Q: The target is hydroxymethylglutaryl-CoA lyase YngG: MPYPKKVTIKEVGPRDGLQNEPVWIATEDKITWINQLSRTGLSYIEITSFVHPKWIPALRDAIDVAKGIDREKGVTYAALVPNQRGLENALEGGINEACVFMSASETHNRKNINKSTSESLHILKQVNNDAQKANLTTRAYLSTVFGCPYEKDVPIEQVIRLSEALFEFGISELSLGDTIGAANPAQVETVLEALLARFPANQIALHFHDTRGTALANMVTALQMGITVFDGSAGGLGGCPYAPGSSGNAATEDIVYMLEQMDIKTNVKLEKLLSAAKWIEEKMGKPLPSRNLQVFKSS

The starting minibinder is: SEARREAQEAFDELWAVINDNGVDDLDLLYALLELREMYNQVAGEEDDGSSLITPEEADRTYQYIIDNLEFLLALLRAALQ

This is the structural model for those sequences.
């Protein structure tokens, strides 16, 4: 199968990677790091979350970060926006894209956010409509697509139904999440076959977790099916299963290395990305799980 | 392990307060979701049997989850008074 000629990597390290980190990273260091990432050739950076700061201490400086970064031409700066209050803060911070979130699993959604999937769709529709009025695009994360800790398998018909509703709201892109890091290439093929029969590949992104070491293999399958957008976290921040705050994120530089060696363009300058990953690793005070970062450091 | 059990008990206590009081603060619920996903990841790694996570590493993560849940519970109880 032919591979795409170009892939976009959407960087989530400053938000997803940092949000459960037990060590406070100074606001000026977050700004410095985001500015470094902006100079790597990345075209998309999710910089923070506008969940109320008392509940996510690691990102309590969201507005200061959003206002303090250097905005690079051609880079989209996004943030997680859980509700209409969060949207007001995102607008004040000058965000280009609002990221909204729900689970594909009915049980997961009820147990973790106390809402049915229908109730979550209603809330996300309202946030999307208000974001559109304010000239922001929206990106939706749909979690548990490849497995749920409660239901185990999420029916593909549920994924399709929720995806249809989200696209009808006018979201720009749907990111399918491997929340528990359980996805495998065969399952990825099955899910994408069903979704690509209904939705264009350029509106679907994948957010694989590397919990079981399968993220890159899953990405290769998705590439062969025409997917060109993947989420990554510089340094693999939030992806170490042995560190507090780990979310299982795949390392951006590992993705970039694989794609560039396959002659797939990312526009990301790997040396600059590795330098940024090394810098944040030093601020974290512990090794990060990125394999290419560790190779870079030992050479 | 004891820390794993204590983490689950902390979740149960916080959820009991949420449910008993009809709490519908999406900001709080998203914060809880992140902690639950962290718990599920570590607990799943332990149950997998093929994981490289050590008991000490797992217990550090469970303790982090406990500390955050106790913090959230204290804030929630204060908000309900």
């Amino acid at each position: 199968m032919p591979y795409p000629k170009k892939v976009t990597i959407k960087e989530v390290g400053p938000r997803d990677g940092l949000q459960n980190e037990p060590v406070w990273i100074a606001t000026e260091d977050k700004i410095t790091w985001i500015n470094q990432l902006s100079r790597t050739g990345l075209s998309y950076i999710e910089i923070t979350s506008f969940v109320h700061p008392k509940w996510i201490p690691a990102l309590r400086d969201a507005i200061d970060v959003a206002k303090g970064i250097d905005r690079e031409k051609g880079v989209t700066y996004a943030a997680l926006v859980p509700n209409q209050r969060g949207l007001e803060n995102a607008l004040e911070g000058g965000i280009n894209e609002a990221c909204v979130f729900m689970s594909a699993s009915e049980t997961h959604n009820r147990k973790n956010i106390n809402k049915s999937t229908s109730e979550s769709l209603h809330i996300l529709k309202q946030v999307n409509n208000d974001a559109q009025k304010a000239n922001l695009t929206t990106r939706a994360y749909l979690s548990t697509v490849f497995g749920c800790p409660y239901e185990k398998d999420v029916p593909i018909e549920q994924v399709i139904r929720l995806s249809e509703a989200l696209f009808e709201f006018g979201i720009s892109e749907l990111s399918l999440g491997d929340t528990i890091g359980a996805a495998n290439p065969a399952q990825v093929e099955t899910v994408l076959e069903a979704l690509l029969a209904r939705f264009p590949a350029n509106q679907i992104a994948l957010h694989f977790h590397d919990t079981r070491g399968t993220a890159l293999a899953n990405m290769v399958t998705a590439l062969q099916m025409g997917i060109t957008v993947f989420d990554g976290s510089a340094g693999g921040l939030g992806g170490c299963p042995y560190a507090p705050g780990s979310s299982g994120n795949a390392a951006t530089e590992d993705i970039v290395y694989m794609l560039e060696q396959m002659d797939i363009k990312t526009n990301v300058k790997l040396e600059k990305l590795l330098s940024a990953a090394k810098w944040i690793e030093e601020k974290m005070g512990k090794p990060l799980p990125s394999r290419n970062l560790q190779v870079f450091k030992s050479s | 392990s004891e820390a794993r059990r204590e983490a689950q008990e902390a979740f149960d206590e916080l959820w009991a307060v949420i449910n008993d009081n009809g709490v519908d603060d999406l900001d709080l619920l998203y914060a809880l979701l992140e902690l639950r996903e962290m718990y599920n990841q570590v607990a799943g790694e332990e149950d997998d049997g093929s994981s490289l996570i050590t008991p000490e590493e797992a217990d550090r993560t469970y303790q982090y989850i406990i500390d955050n849940l106790e913090f959230l519970l204290a804030l929630l109880r204060a908000a309900l008074q």

All structures here are computed models, and the binding outcomes are predictions drawn from them rather than measurements.

Binder N40, on helix 2, rests against target P149. Is N40E favourable or unfavourable for binding?

A: Neither; it looks neutral in the prediction, so the starting design remains the incumbent. The glutamate keeps the P149 contact and hydrogen-bonds to target H108 and Y150. The cost of partly burying a charge may offset those bonds.

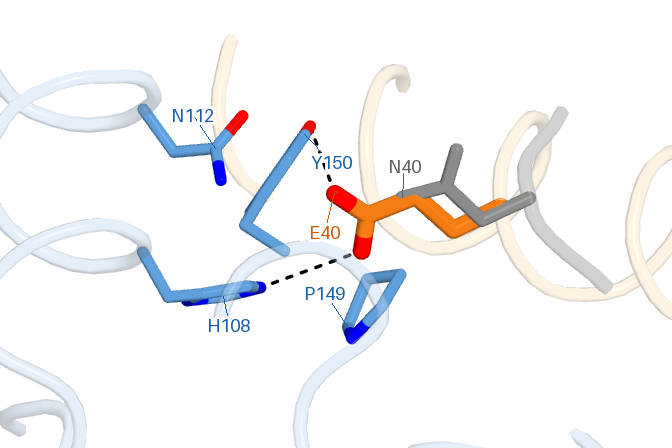
N40E beside target H108, P149 and Y150, with the old side chain gray, the new one orange and target residues blue. In every panel, a dashed line is a polar contact in that particular model; the text follows the consensus of the predictions, so the two can differ.

Q: Next door, binder Q41 only grazes target T211, P241, S247 and G248. What does Q41K do to affinity?

A: Nothing meaningful; predicted affinity holds steady and the incumbent stays. Lysine brushes target G239, C240, S246 and G248, apparently trading one loose arrangement for another.

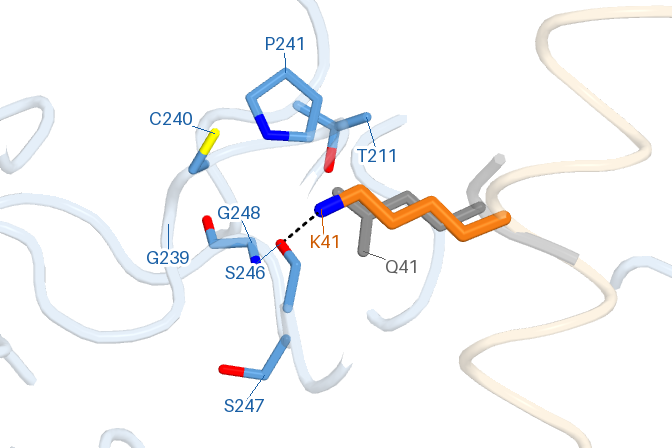
Q41K near target T211, C240, P241 and S246.

Q: Binder D27, on helix 2, lies against target V51 and H52 and hydrogen-bonds to N83 and the H52 backbone. What happens with D27N?

A: Predicted binding decreases, and the variant cannot be placed reliably on the target. Asparagine is nearly the same size, so the site probably prefers aspartate's charge or its ability to accept hydrogen bonds at both oxygens.

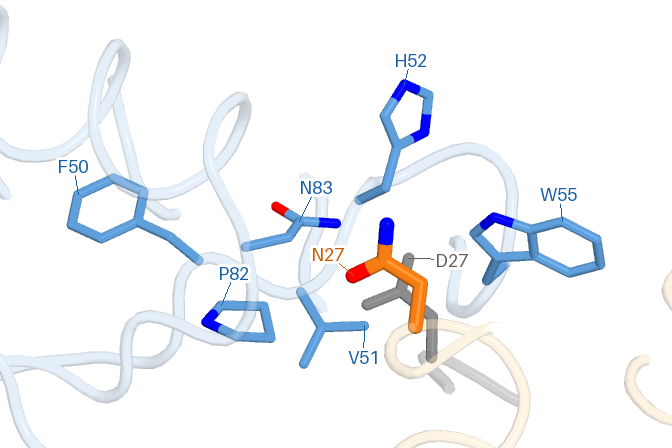
D27N with target V51, H52 and N83.

Q: On binder helix 2, E34 touches target Q19, R36 touches target N112, and N40 meets target P149. Assume E34K+R36S+N40Y is introduced. Is binding predicted to drop?

A: Yes, it is predicted to drop. No dependable complex emerges. The charge reversal, the shortened side chain and the added ring could each contribute, but this variant cannot separate them.

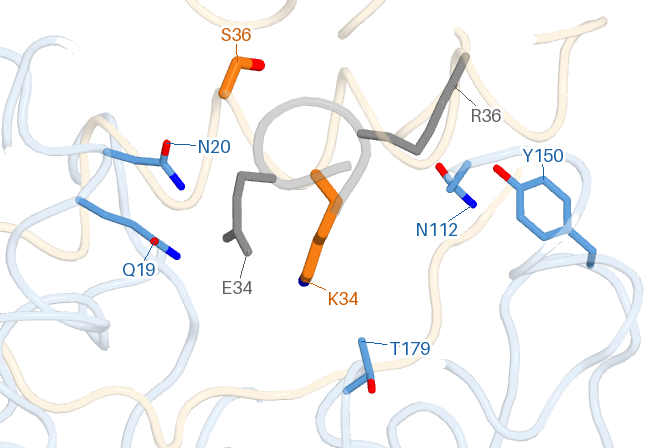
E34K and R36S superimposed on the incumbent's pose, near target Q19, N20 and N112.

Q: Binder R36 contacts target N112, while the binder's loop residue I53 skims target Y242 and its helix 3 residue E57 leans on that ring. Does R36Q+I53Y+E57F gain or lose affinity against the incumbent?

A: It loses predicted affinity, and its placement is uncertain. The new aromatic rings might crowd target Y242, or losing the arginine might matter; no single edit can be blamed.

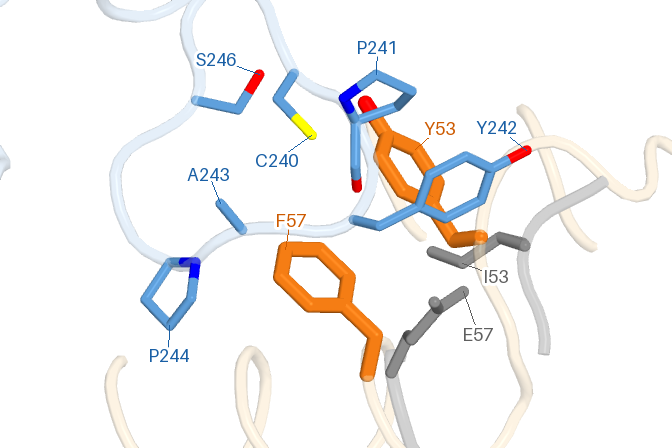
E57F and I53Y overlaid on the incumbent's pose, beside target P241, Y242 and A243.

Q: Back at binder N40, beside target P149, is N40V favourable or unfavourable?

A: Unfavourable, by prediction, with no trustworthy pose to inspect. Valine is nonpolar and branches close to the backbone, which may suit this helical site less than asparagine or glutamate does.

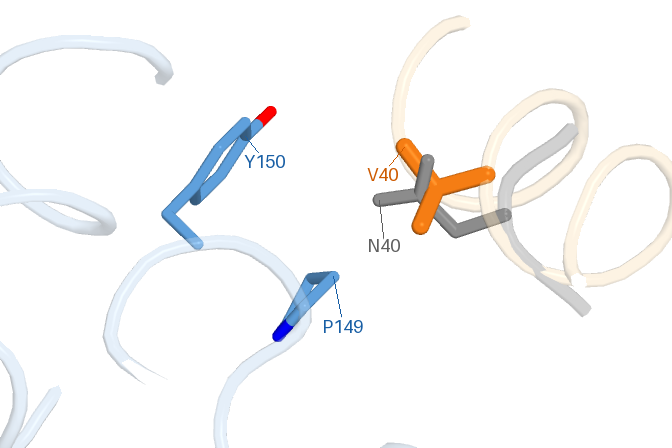
N40V placed on the incumbent's pose, with target P149 and Y150.

Q: Binder loop residue D24 forms a salt bridge with target K115. On binder helix 2, L26 and A31 touch target I123 and I56, respectively. What does D24W+L26Y+A31M do to affinity?

A: It lowers predicted affinity and leaves the binding geometry unresolved. Tryptophan cannot keep the salt bridge, and every edit adds bulk, so lost charge pairing and crowding are both plausible.

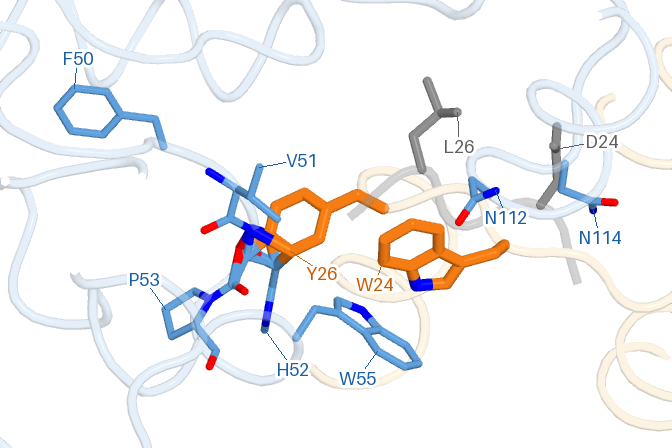
L26Y and D24W with target F50, H52, W55 and N114.

Q: Suppose N40Y replaces the binder asparagine that meets target P149. What happens to binding?

A: Binding is expected to decrease. The new contacts cannot be read with confidence, but a rigid ring may be too large for a spot that tolerates flexible glutamate. This edit could also explain some of the earlier loss with E34K+R36S+N40Y.

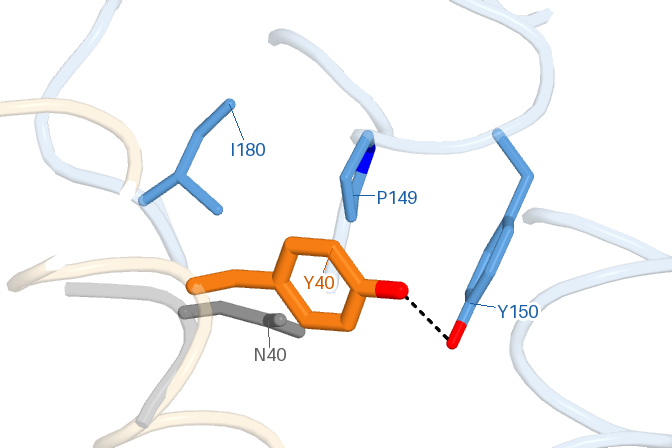
N40Y with target P149, Y150 and I180.

Q: Assume N40I is introduced at that same contact with target P149. Is binding predicted to drop?

A: Yes, it is predicted to drop, again without a reliable pose. Taken with valine, tyrosine and glutamate, isoleucine suggests that this position prefers a slender polar side chain to a largely hydrophobic one. The starting design is still the incumbent.

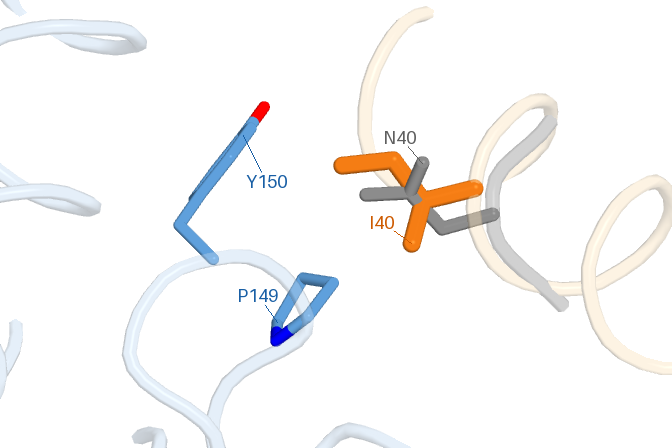
N40I mapped onto the incumbent's pose, next to target P149 and Y150.

Q: Binder L52 sits in a loop with no lasting target contact. Does L52Y gain or lose affinity?

A: Neither; computed affinity is conserved, and the edit is not kept. Tyrosine reaches target Y242, but this contact may be too peripheral to matter.

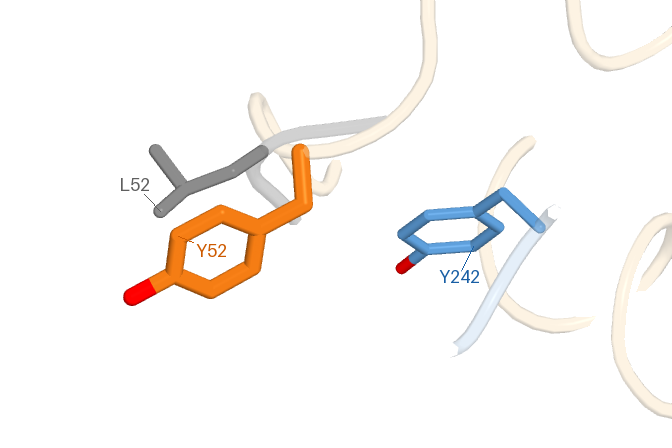
L52Y and target Y242.

Q: Binder L33, on helix 2, nestles against target F101, N112 and I113. Is L33W favourable or unfavourable?

A: Strongly favourable in the prediction, and this variant becomes the incumbent. Tryptophan keeps those partners and also reaches target M102, S103 and H108, probably filling space that leucine leaves empty. Binder E37 and N40 gain hydrogen bonds to target N112 and Y150, respectively, while binder W15 loses touch with N112.

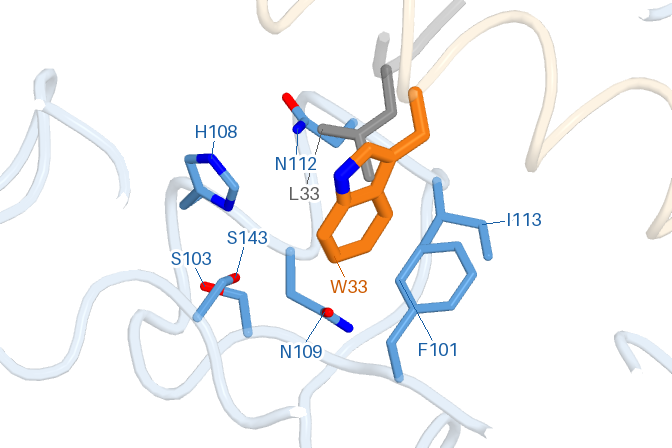
L33W among target F101, S103, H108, N112 and I113.

Q: On helix 3, binder L72 lies against target W55. What does L72Y do to affinity?

A: Nothing meaningful; modelled affinity holds steady, so the incumbent keeps leucine. Tyrosine retains the packing and hydrogen-bonds to the W55 backbone, perhaps merely replacing a bond to water.

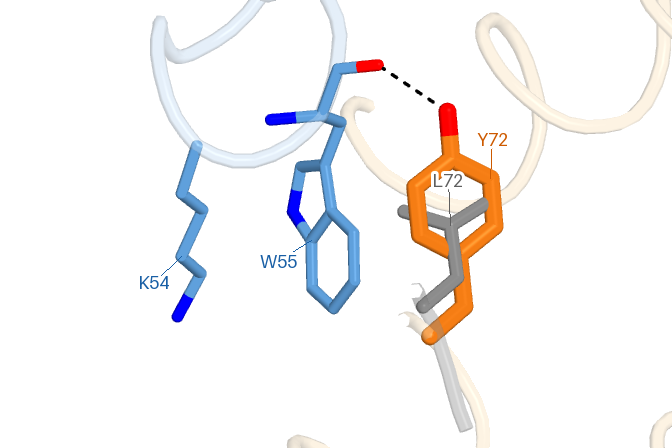
L72Y beside target K54 and W55.

Q: Farther along helix 3, binder A79 has no persistent contact with the target. What happens with A79E?

A: Predicted binding increases greatly, and the edit joins L33W in the incumbent. Glutamate lies along target K54 and W55 and forms a salt bridge with K54, which likely anchors the helix end. Elsewhere, binder W15, A31 and M38 gain contacts with target I113, I56 and P241, respectively. Binder D27 loses a salt bridge to target R85, and M38 leaves target G245.

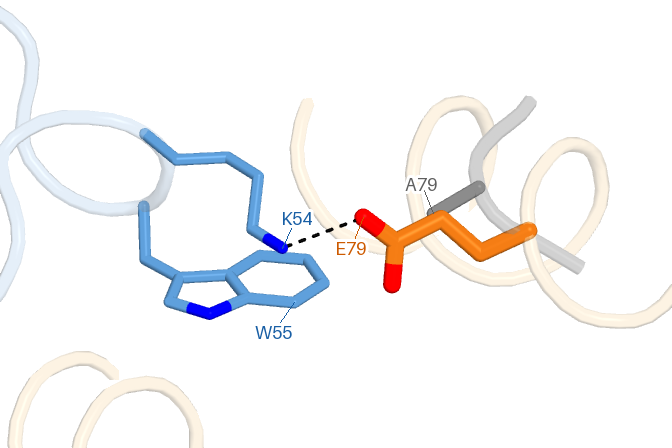
A79E with target K54 and W55.

Q: Binder L32, on helix 2, hardly reaches target N112. Binder L75 and E79, on helix 3, both contact target K54 and W55, with E79 making the salt bridge. With L32I+L75T+E79D, is binding predicted to drop?

A: No, it is predicted to rise, and all three edits enter the incumbent. I32 still only grazes N112, T75 keeps both partners, and D79 holds the salt bridge without glutamate's packing. Binder T61 now meets target C240, and binder F71 meets target W55. Helix 3 may sit more snugly, but no individual edit can take the credit.

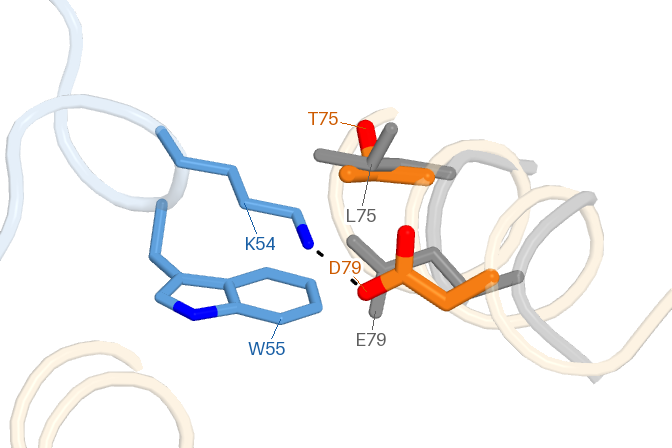
L75T and E79D alongside target K54 and W55.

Q: In this incumbent, binder Q41 touches target C240 and hydrogen-bonds to target S246. Does Q41T gain or lose affinity?

A: Neither; predicted affinity is conserved, and glutamine stays. Threonine keeps the C240 contact but not the hydrogen bond. Binder E45 swaps its own bond to S246 for a salt bridge with target R212, binder Y64 gains target P241, and binder I53 loses C240. These exchanges plausibly cancel.

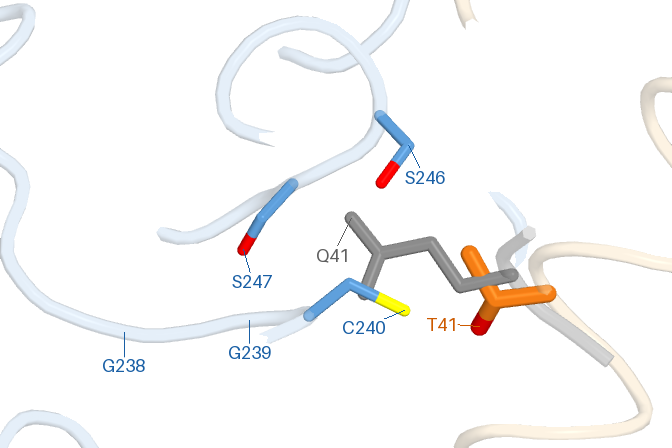
Q41T near target G239, C240 and S246.

Q: Binder L26 rests on target I123. Is L26V favourable or unfavourable?

A: Neither; it looks neutral in the models and is not carried forward. Valine touches target P82 instead, and binder Y30 picks up target V51, which may compensate for leaving I123.

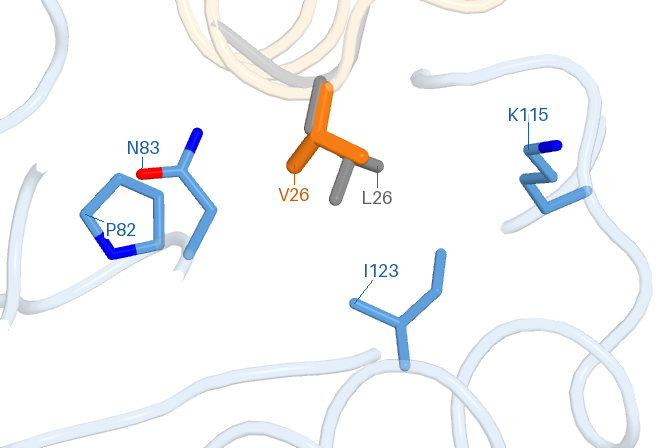
L26V with target P82, N83 and I123.

Q: Binder A31 now sits against target W55 and I56. What does A31W do to affinity?

A: It lowers predicted affinity, so alanine stays. Tryptophan keeps I56 and reaches target N20 but leaves W55. Binder D27 gains packing with target V51 and a salt bridge to target R85, and binder Y64 hydrogen-bonds to the N20 backbone. However, binder Q41 and V42 both lose target C240, suggesting that the large ring nudges helix 2 out of place.

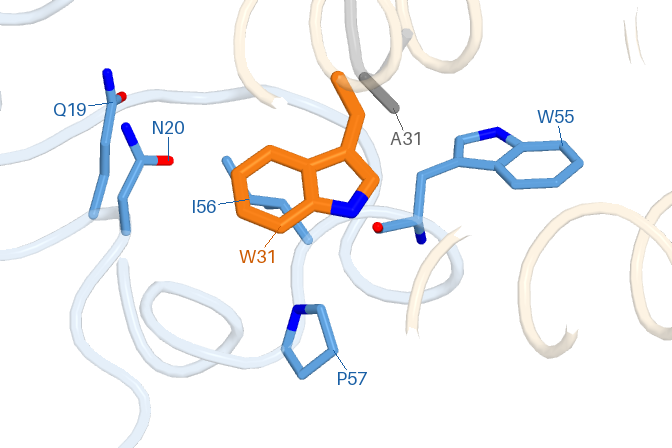
A31W among target N20, W55 and I56.

Q: Which design is best overall?

A: The one carrying L32I+L33W+L75T+A79D, predicted to bind far better than the start: SEARREAQEAFDELWAVINDNGVDDLDLLYAIWELREMYNQVAGEEDDGSSLITPEEADRTYQYIIDNLEFLLATLRADLQ

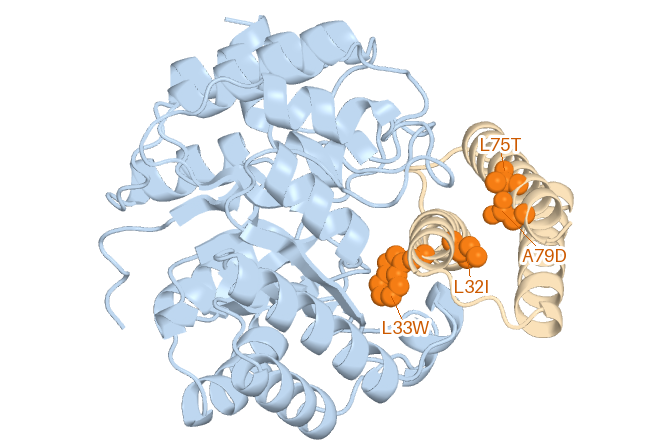
The final complex, with the target pale blue, the binder pale orange and side chains that differ from the start as orange spheres.

Q: What does this target want from a binder?

A: The predictions most clearly favour a large aromatic, tryptophan, at binder position 33, against target F101, H108 and I113, and an acidic residue at position 79, paired with target K54. They also favour aspartate at 27 for target H52 and N83, a small residue at 31, and asparagine or glutamate at 40 beside target P149 and Y150.

In the final model, binder L28, F71, L72, T75 and L76 gather around target W55, while binder D24 and D48 pair with target K115 and R212, though their separate contributions are not established. Binder positions 26, 41, 52 and 72 tolerate the single edits tried without benefit, so an extra contact need not improve a design.

The predictions argue against neutralising binder D27, putting tryptophan at 31, or placing a branched hydrophobic or aromatic side chain at 40.